Mutational analysis of a nanobody against a Thermococcus sigma-70 region 4 domain protein

The target was a Thermococcus protein annotated as containing an RNA polymerase sigma factor 70 region 4 type 2 domain. The sequence used, which may be only part of that protein, was: MLRLPEGMERVWLMKARGMREVEIADALGISRQAVNKALKDARVKLFEAFFGLAEVFSWEVVRVNAEKGFMVARGKCLDRNVRIYAFYFPGKGIKAFFGGEFPGYVLEHAVEMGITRKPDSDELIKALES

The site combined a helical face with neighbouring strands and loops. The binder was a nanobody (VHH) with the starting sequence: QVQLQESGGGLEQPGGSLRLSCATSGVIYGVPPMGWYRQAPGKQRELVATFTLGGSEKYADFVEGRFTISRDNAKNTVYLQMNGLRPEDTAVYYCHAILSEGDDFDAYSYWGQGTQVTVSS

The predicted pose of the binder on its target:
Amino acid sequence: MLRLPEGMERVWLMKARGMREVEIADALGISRQAVNKALKDARVKLFEAFFGLAEVFSWEVVRVNAEKGFMVARGKCLDRNVRIYAFYFPGKGIKAFFGGEFPGYVLEHAVEMGITRKPDSDELIKALES
Amino acid sequence: QVQLQESGGGLEQPGGSLRLSCATSGVIYGVPPMGWYRQAPGKQRELVATFTLGGSEKYADFVEGRFTISRDNAKNTVYLQMNGLRPEDTAVYYCHAILSEGDDFDAYSYWGQGTQVTVSS
């Protein structure tokens, strides 16, 4: 599974959790240009990872958000359409979930990343599908 | 507002050729995944040919070397050159792309309205 380089991941995560680029630059003692480049590079790598995953499994991509690190896709299981929800977990890579039932740690992750306000599967689906 | 506009469909004889084009105002960072699907009456929509992220080409097996996908990055336009047309190629052809409206890295799947290709027997 793809993992972002550690320094790039840190910058990406700080931004995803709501820090402004100026604040990230100050906190890390680097230029705003370096923060901006790290963010762009991280998001490109996440796009490549999500699209690559969809290609391997022949899923139809519906949405990819590399700012918060998720993908919505459609796949087939025994000739039925199934919804796939995939998330980038810092330090761990991408994990995919089928249908609309999410383990508690996924709901907590989604709240922490600002994808959804409540740790609730229906609210998360609404946010991902919006 | 992202839009996909197909053109170039029509009626053709077996063995003939058509060139489809699809233009978009949307962007994605890099070369967007963009290409063509088709749907015949009573059948499910199926991939014909597409560019993947990064510019690789992918073709369905039924294409058998008869169709060629190409693109003009300056115009955000993708083309499908269809040669050796057969009656079984008759379908509505849809442009498909994964695009965002800006540099925000939040990309969605978009579909055109479709263009009819008819190959007489």

Residues are numbered sequentially along each chain, not by an antibody scheme. The target's helical face included the nonpolar V44, F47 and F51 among the charged K40, R43, E48 and E55, and a strand ran from E60 to N65. All complexes were modelled, and every outcome is a prediction drawn from those models rather than a measurement. Each variant was made from, and compared with, the best design so far, termed the incumbent.

The first variant combined Y108R and S109A in CDR3. Y108 had lain against target R63 and S130, hydrogen bonding to both, while S109 had paired its backbone with target V62. The variant was superior by the score and became the incumbent. R108 lost the hydrogen bond to R63 but stayed against it despite their like charges, and kept the bond to the S130 backbone. A109 preserved the pairing with V62. Contacts also shifted elsewhere, with binder P32 reaching target F51 and binder L53 leaving it. These changes did not clearly explain the gain, and this comparison alone could not assign it to either mutation.

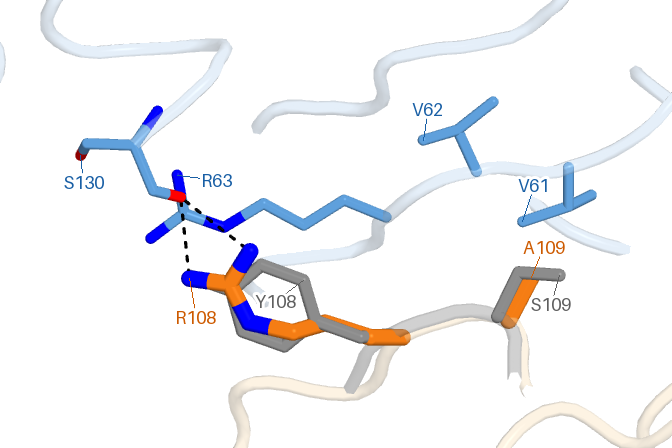
Y108R and S109A beside target V61, V62, R63 and S130, with old side chains in gray, new ones in orange and target residues in blue. Each close-up shows one of several predicted models, with close polar atoms joined by dashes; a bond that most other predictions lack is treated as absent in the text.

P33D replaced a CDR1 proline that rested on target F51. The modelled interaction became weaker, and proline was retained. D33 still touched F51, and binder L53 regained that ring, but binder P32 lost it and L53 lost a backbone hydrogen bond to target E55. A charge held so close to the backbone may have been poorly suited to this aromatic surface.

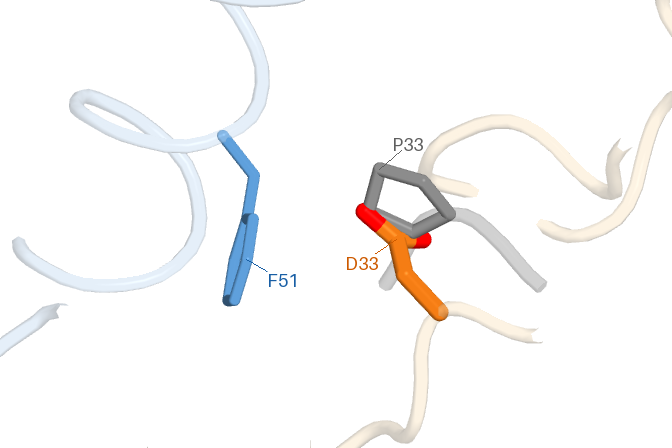
P33D next to target F51.

R108P put proline in place of the CDR3 arginine that contacted target R63 and the backbone of S130. This variant was far inferior by the score and was discarded. No reliable binding arrangement emerged, so its contacts could not be read. Proline plausibly distorted a segment in which both neighbours, binder A107 and A109, made backbone hydrogen bonds to the target strand.

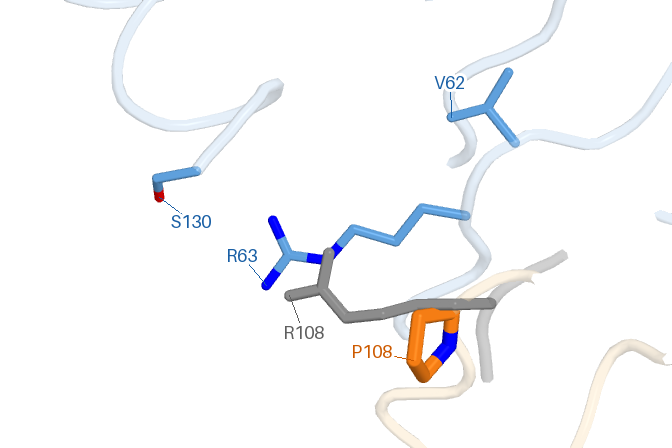
R108P with target V62, R63 and S130.

In CDR2, L53Y changed a leucine whose only contact in the incumbent was a backbone hydrogen bond to target E55. The modelled interaction grew stronger, and the mutation was carried forward. Y53 kept that bond and lay against target F47, E48 and F51. Binder Y29, P32 and A107 lost contacts with the two phenylalanines, while binder F105 gained target V44 and binder D106 bonded to target N65. The larger ring probably covered the aromatic patch more effectively than leucine had.

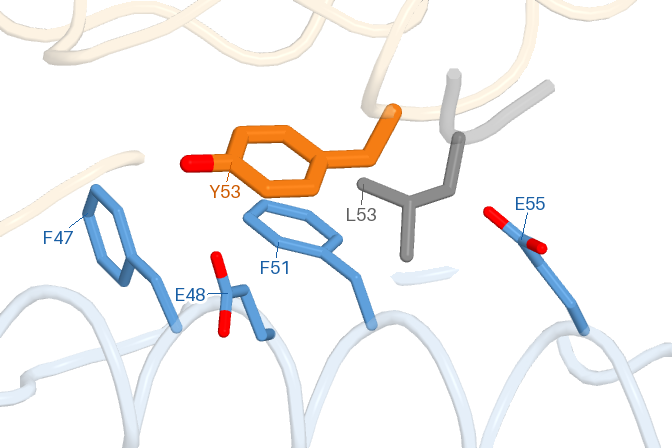
L53Y among target F47, E48, F51 and E55, with the old binder superimposed on the new pose.

A109S restored the original serine where alanine touched target V62 and paired with its backbone. The score was essentially unchanged, so alanine stayed. Serine made the same contacts, suggesting that this position worked mainly through its main chain. The result also pointed to Y108R as the likelier source of the earlier gain, although the reversion was tested with Y53 present.

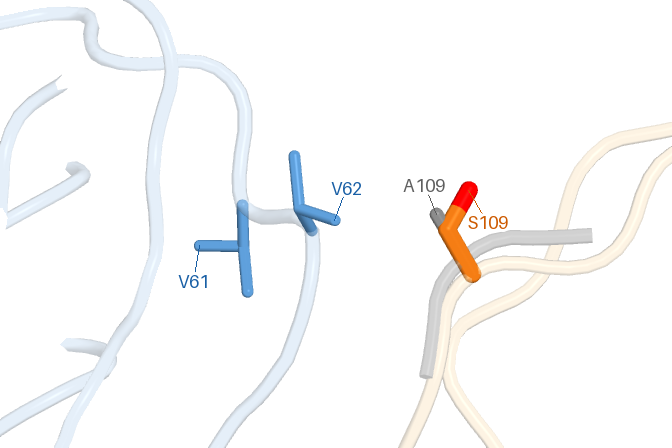
A109S alongside target V61 and V62.

I98R introduced arginine at a CDR3 position where isoleucine sat against target F51 and V61. The modelled interaction was much weaker, and the incumbent stood. The binder could no longer be placed on the target with confidence. The likely cause was a long, charged side chain forced into a nonpolar junction between helix and strand.

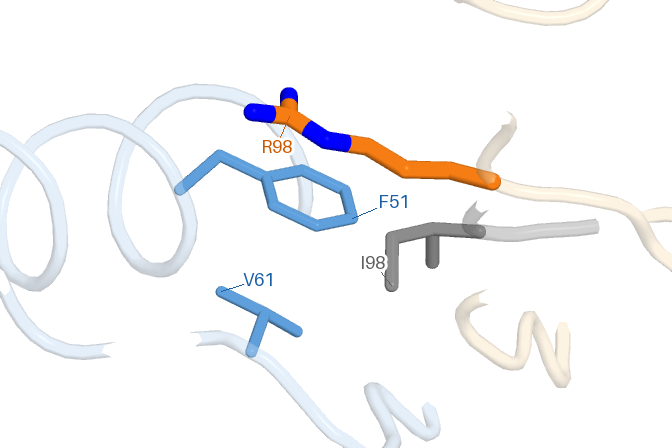
I98R with target F51 and V61.

Y53F and I98V were then made together. Y53 had covered target F47, E48 and F51 and made a backbone hydrogen bond to E55, while I98 had touched target F51 and V61. The pair was level with the incumbent by the score and was not adopted. Both new residues kept their packing partners, although the bond to E55 disappeared. Modest trimming seemed acceptable provided that the nonpolar contacts survived.

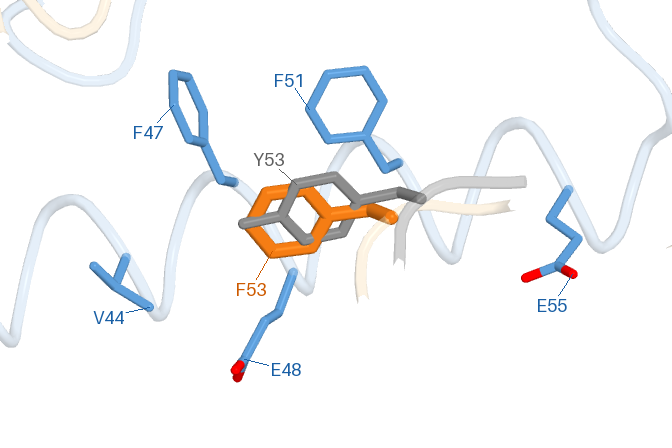
Y53F amid target V44, F47, E48, F51 and E55.

D106P altered the CDR3 aspartate that formed a salt bridge with target R63 and both touched and hydrogen bonded to target N65. By the score the variant was far inferior, and it was dropped. P106 still touched N65 but made neither polar interaction, and the adjacent binder F105 came away from target R43, V44 and F47. Proline may have reshaped the loop and so displaced this aromatic neighbour.

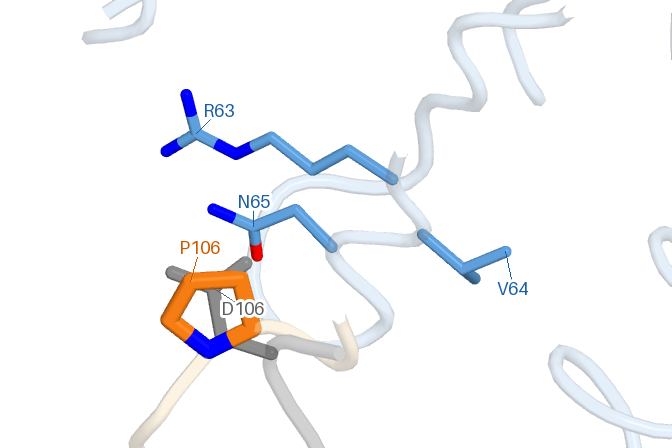
D106P beside target R63, V64 and N65.

Y29K exchanged a CDR1 tyrosine that leaned on target K40 and V44 for lysine. The modelled interaction was about as strong as before, and the incumbent was kept. K29 made no persistent contact with the target, which implied that the tyrosine's contacts had contributed little.

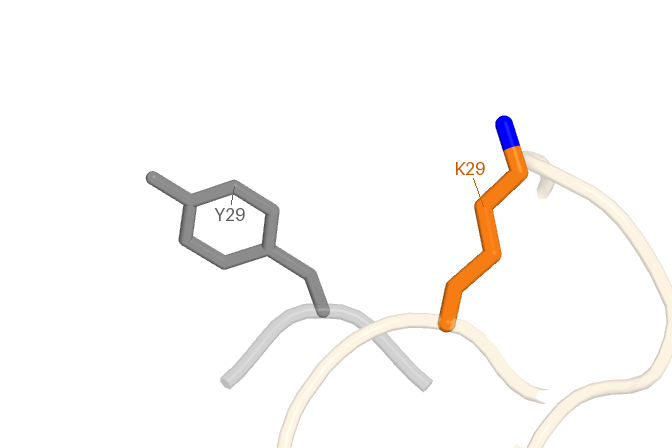
Y29K, with the old binder superimposed on the new pose and no target residue near enough to be drawn.

D106N substituted a neutral amide for the aspartate that bonded to target R63 and N65. The variant was comparable by the score, and aspartate remained. N106 rested against N65 without the salt bridge or hydrogen bond, and binder F105 kept its contacts. Those polar bonds therefore appeared dispensable, supporting the inference that proline had done its damage through loop shape and F105.

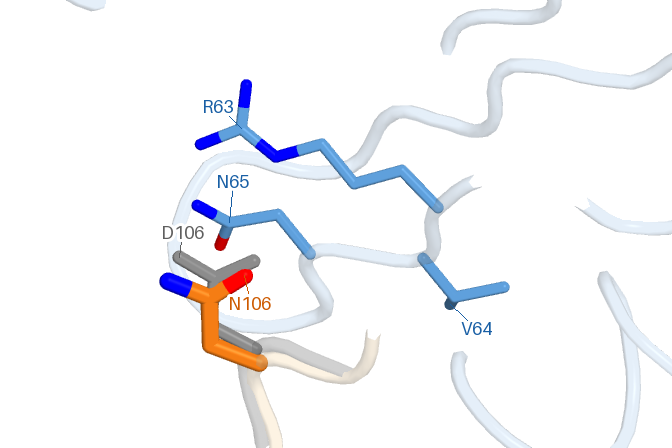
D106N beside target R63, V64 and N65.

Y53F was next made alone, removing the hydroxyl from the ring that lay on target F47, E48 and F51. The modelled interaction held steady, and tyrosine was retained. F53 touched the same three residues but lacked the backbone hydrogen bond to target E55. The advantage over leucine thus seemed to lie in the aromatic ring.

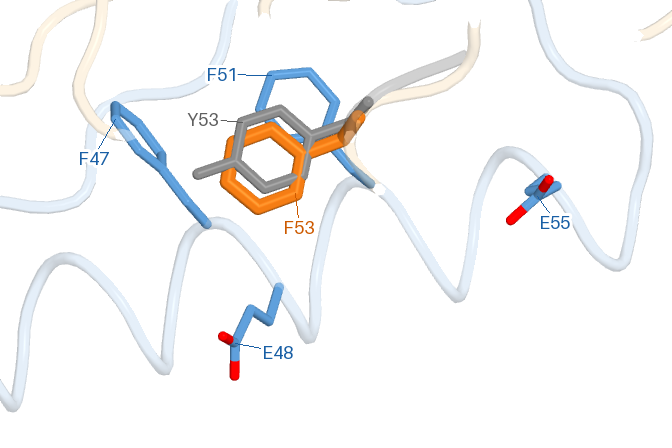
Y53F with target F47, E48, F51 and E55.

P33E placed glutamate at the CDR1 position where proline met target F51. It was neither superior nor inferior by the score and was not taken forward. E33 maintained the contact, and binder P32 also reached F51. Negative charge alone therefore could not explain the P33D result. The longer side chain may have held its carboxylate clear of the ring, although the two mutations were made in different incumbents.

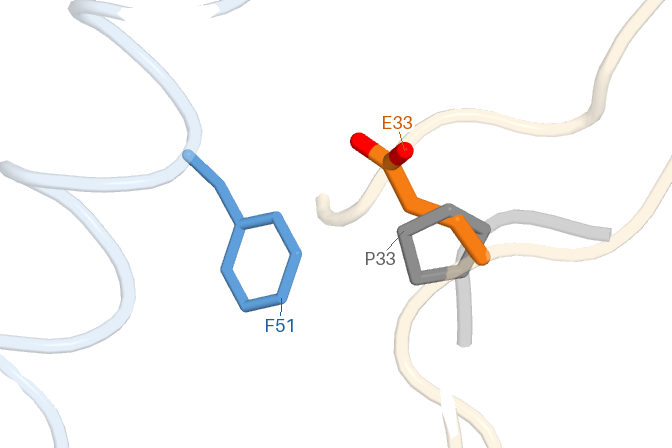
P33E next to target F51.

Y53D replaced the ring spanning target F47, E48 and F51 with a short acidic side chain. The modelled interaction weakened, leaving the incumbent in place. D53 touched target F51 and E55 but no longer F47 or E48, and binder F105 lost target V44. Reduced aromatic coverage and repulsion from the nearby E55 probably both contributed.

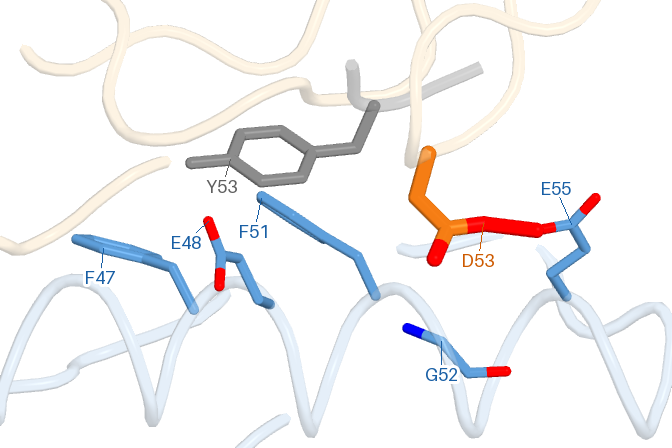
Y53D among target F47, E48, F51 and E55.

T52R changed the neighbouring CDR2 threonine, which had rested against target E55. The variant proved superior by the score and became the incumbent. R52 preserved the contact and added a salt bridge to E55, while binder F105 gained target E67. Charge complementarity was the likely reason, consistent with the penalty seen when binder D53 approached the same glutamate.

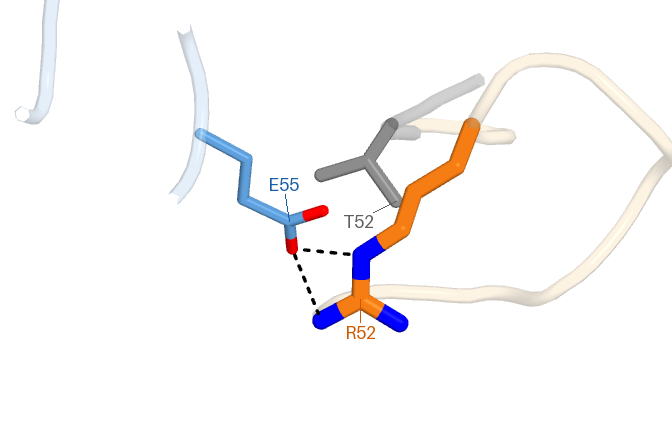
T52R beside target E55.

A107Q enlarged a CDR3 alanine whose sole contact was a backbone pairing with target V64. The result was inferior by the score, and alanine was kept. Q107 retained the pairing and reached target F47, but binder I28 lost F47 and binder Y29 lost target K40 and V44. Glutamine may have crowded CDR1 or brought a polar group onto a nonpolar surface. Given the Y29K result, the lost Y29 contacts were unlikely to be the whole explanation.

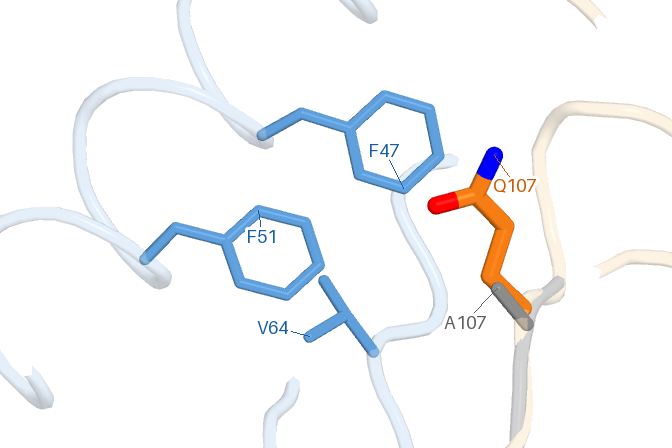
A107Q with target F47, F51 and V64.

P32Y in CDR1 was combined with I98V in CDR3. P32 had no stable target contact in this incumbent, whereas I98 touched target F51 and V61. The strength of the modelled interaction scarcely changed, and neither mutation was adopted. Y32 reached target F47, V98 kept both partners, and binder Q44 and W111 picked up contacts, but binder I28 and Y29 lost theirs on the helix. The gains and losses may have offset each other.

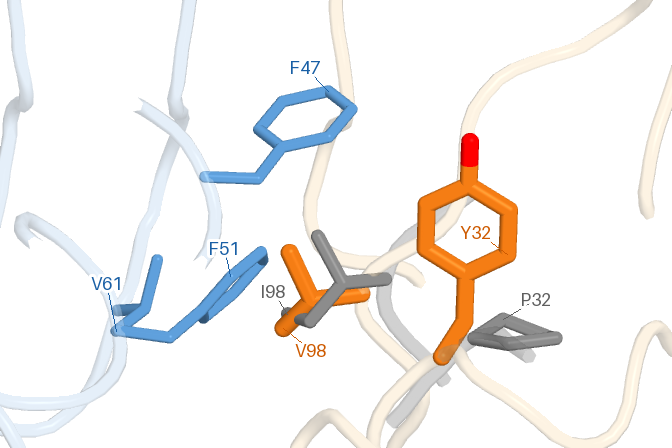
I98V and P32Y with target F47, F51 and V61.

The best design overall was the incumbent established by T52R, which carried T52R, L53Y, Y108R and S109A. It was far superior to the starting nanobody by the score, and its interface was predicted with confidence. Its sequence was: QVQLQESGGGLEQPGGSLRLSCATSGVIYGVPPMGWYRQAPGKQRELVATFRYGGSEKYADFVEGRFTISRDNAKNTVYLQMNGLRPEDTAVYYCHAILSEGDDFDARAYWGQGTQVTVSS

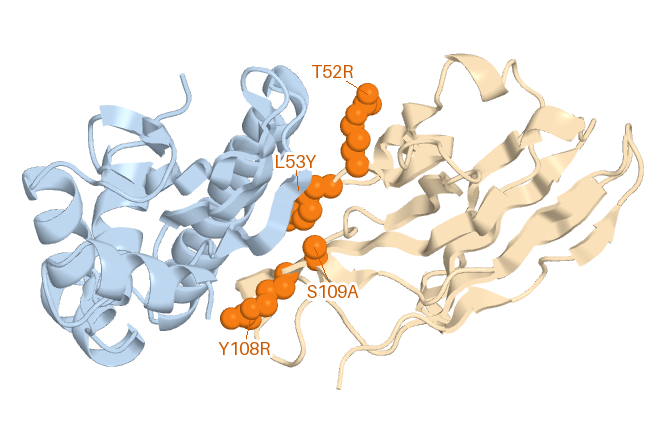
The whole final complex, with the target in pale blue, the binder in pale orange and side chains that differ from the start as orange spheres.

Taken together, the predictions favoured a binder that covered the target's aromatic patch while pairing with its strand. On the helical face, they favoured an aromatic ring at binder position 53, either tyrosine or phenylalanine, over target F47 and F51, and arginine at binder position 52 opposite target E55. Binder position 98 suited a branched nonpolar residue, isoleucine or valine, against target F51 and V61. Binder F105 appeared to link the helix to the loop at target A66, although it was never mutated.

Along the strand, the predictions favoured small residues that paired their backbones with target V64 and V62, namely alanine at binder position 107 and alanine or serine at 109, with arginine probably preferable to tyrosine between them. Binder position 106 accepted aspartate or asparagine, position 29 tolerated lysine, and position 33 tolerated glutamate. The binder substitutions to avoid, on these predictions, were above all proline at 106 or 108 and arginine at 98, followed by aspartate at 33 or 53 and glutamine at 107.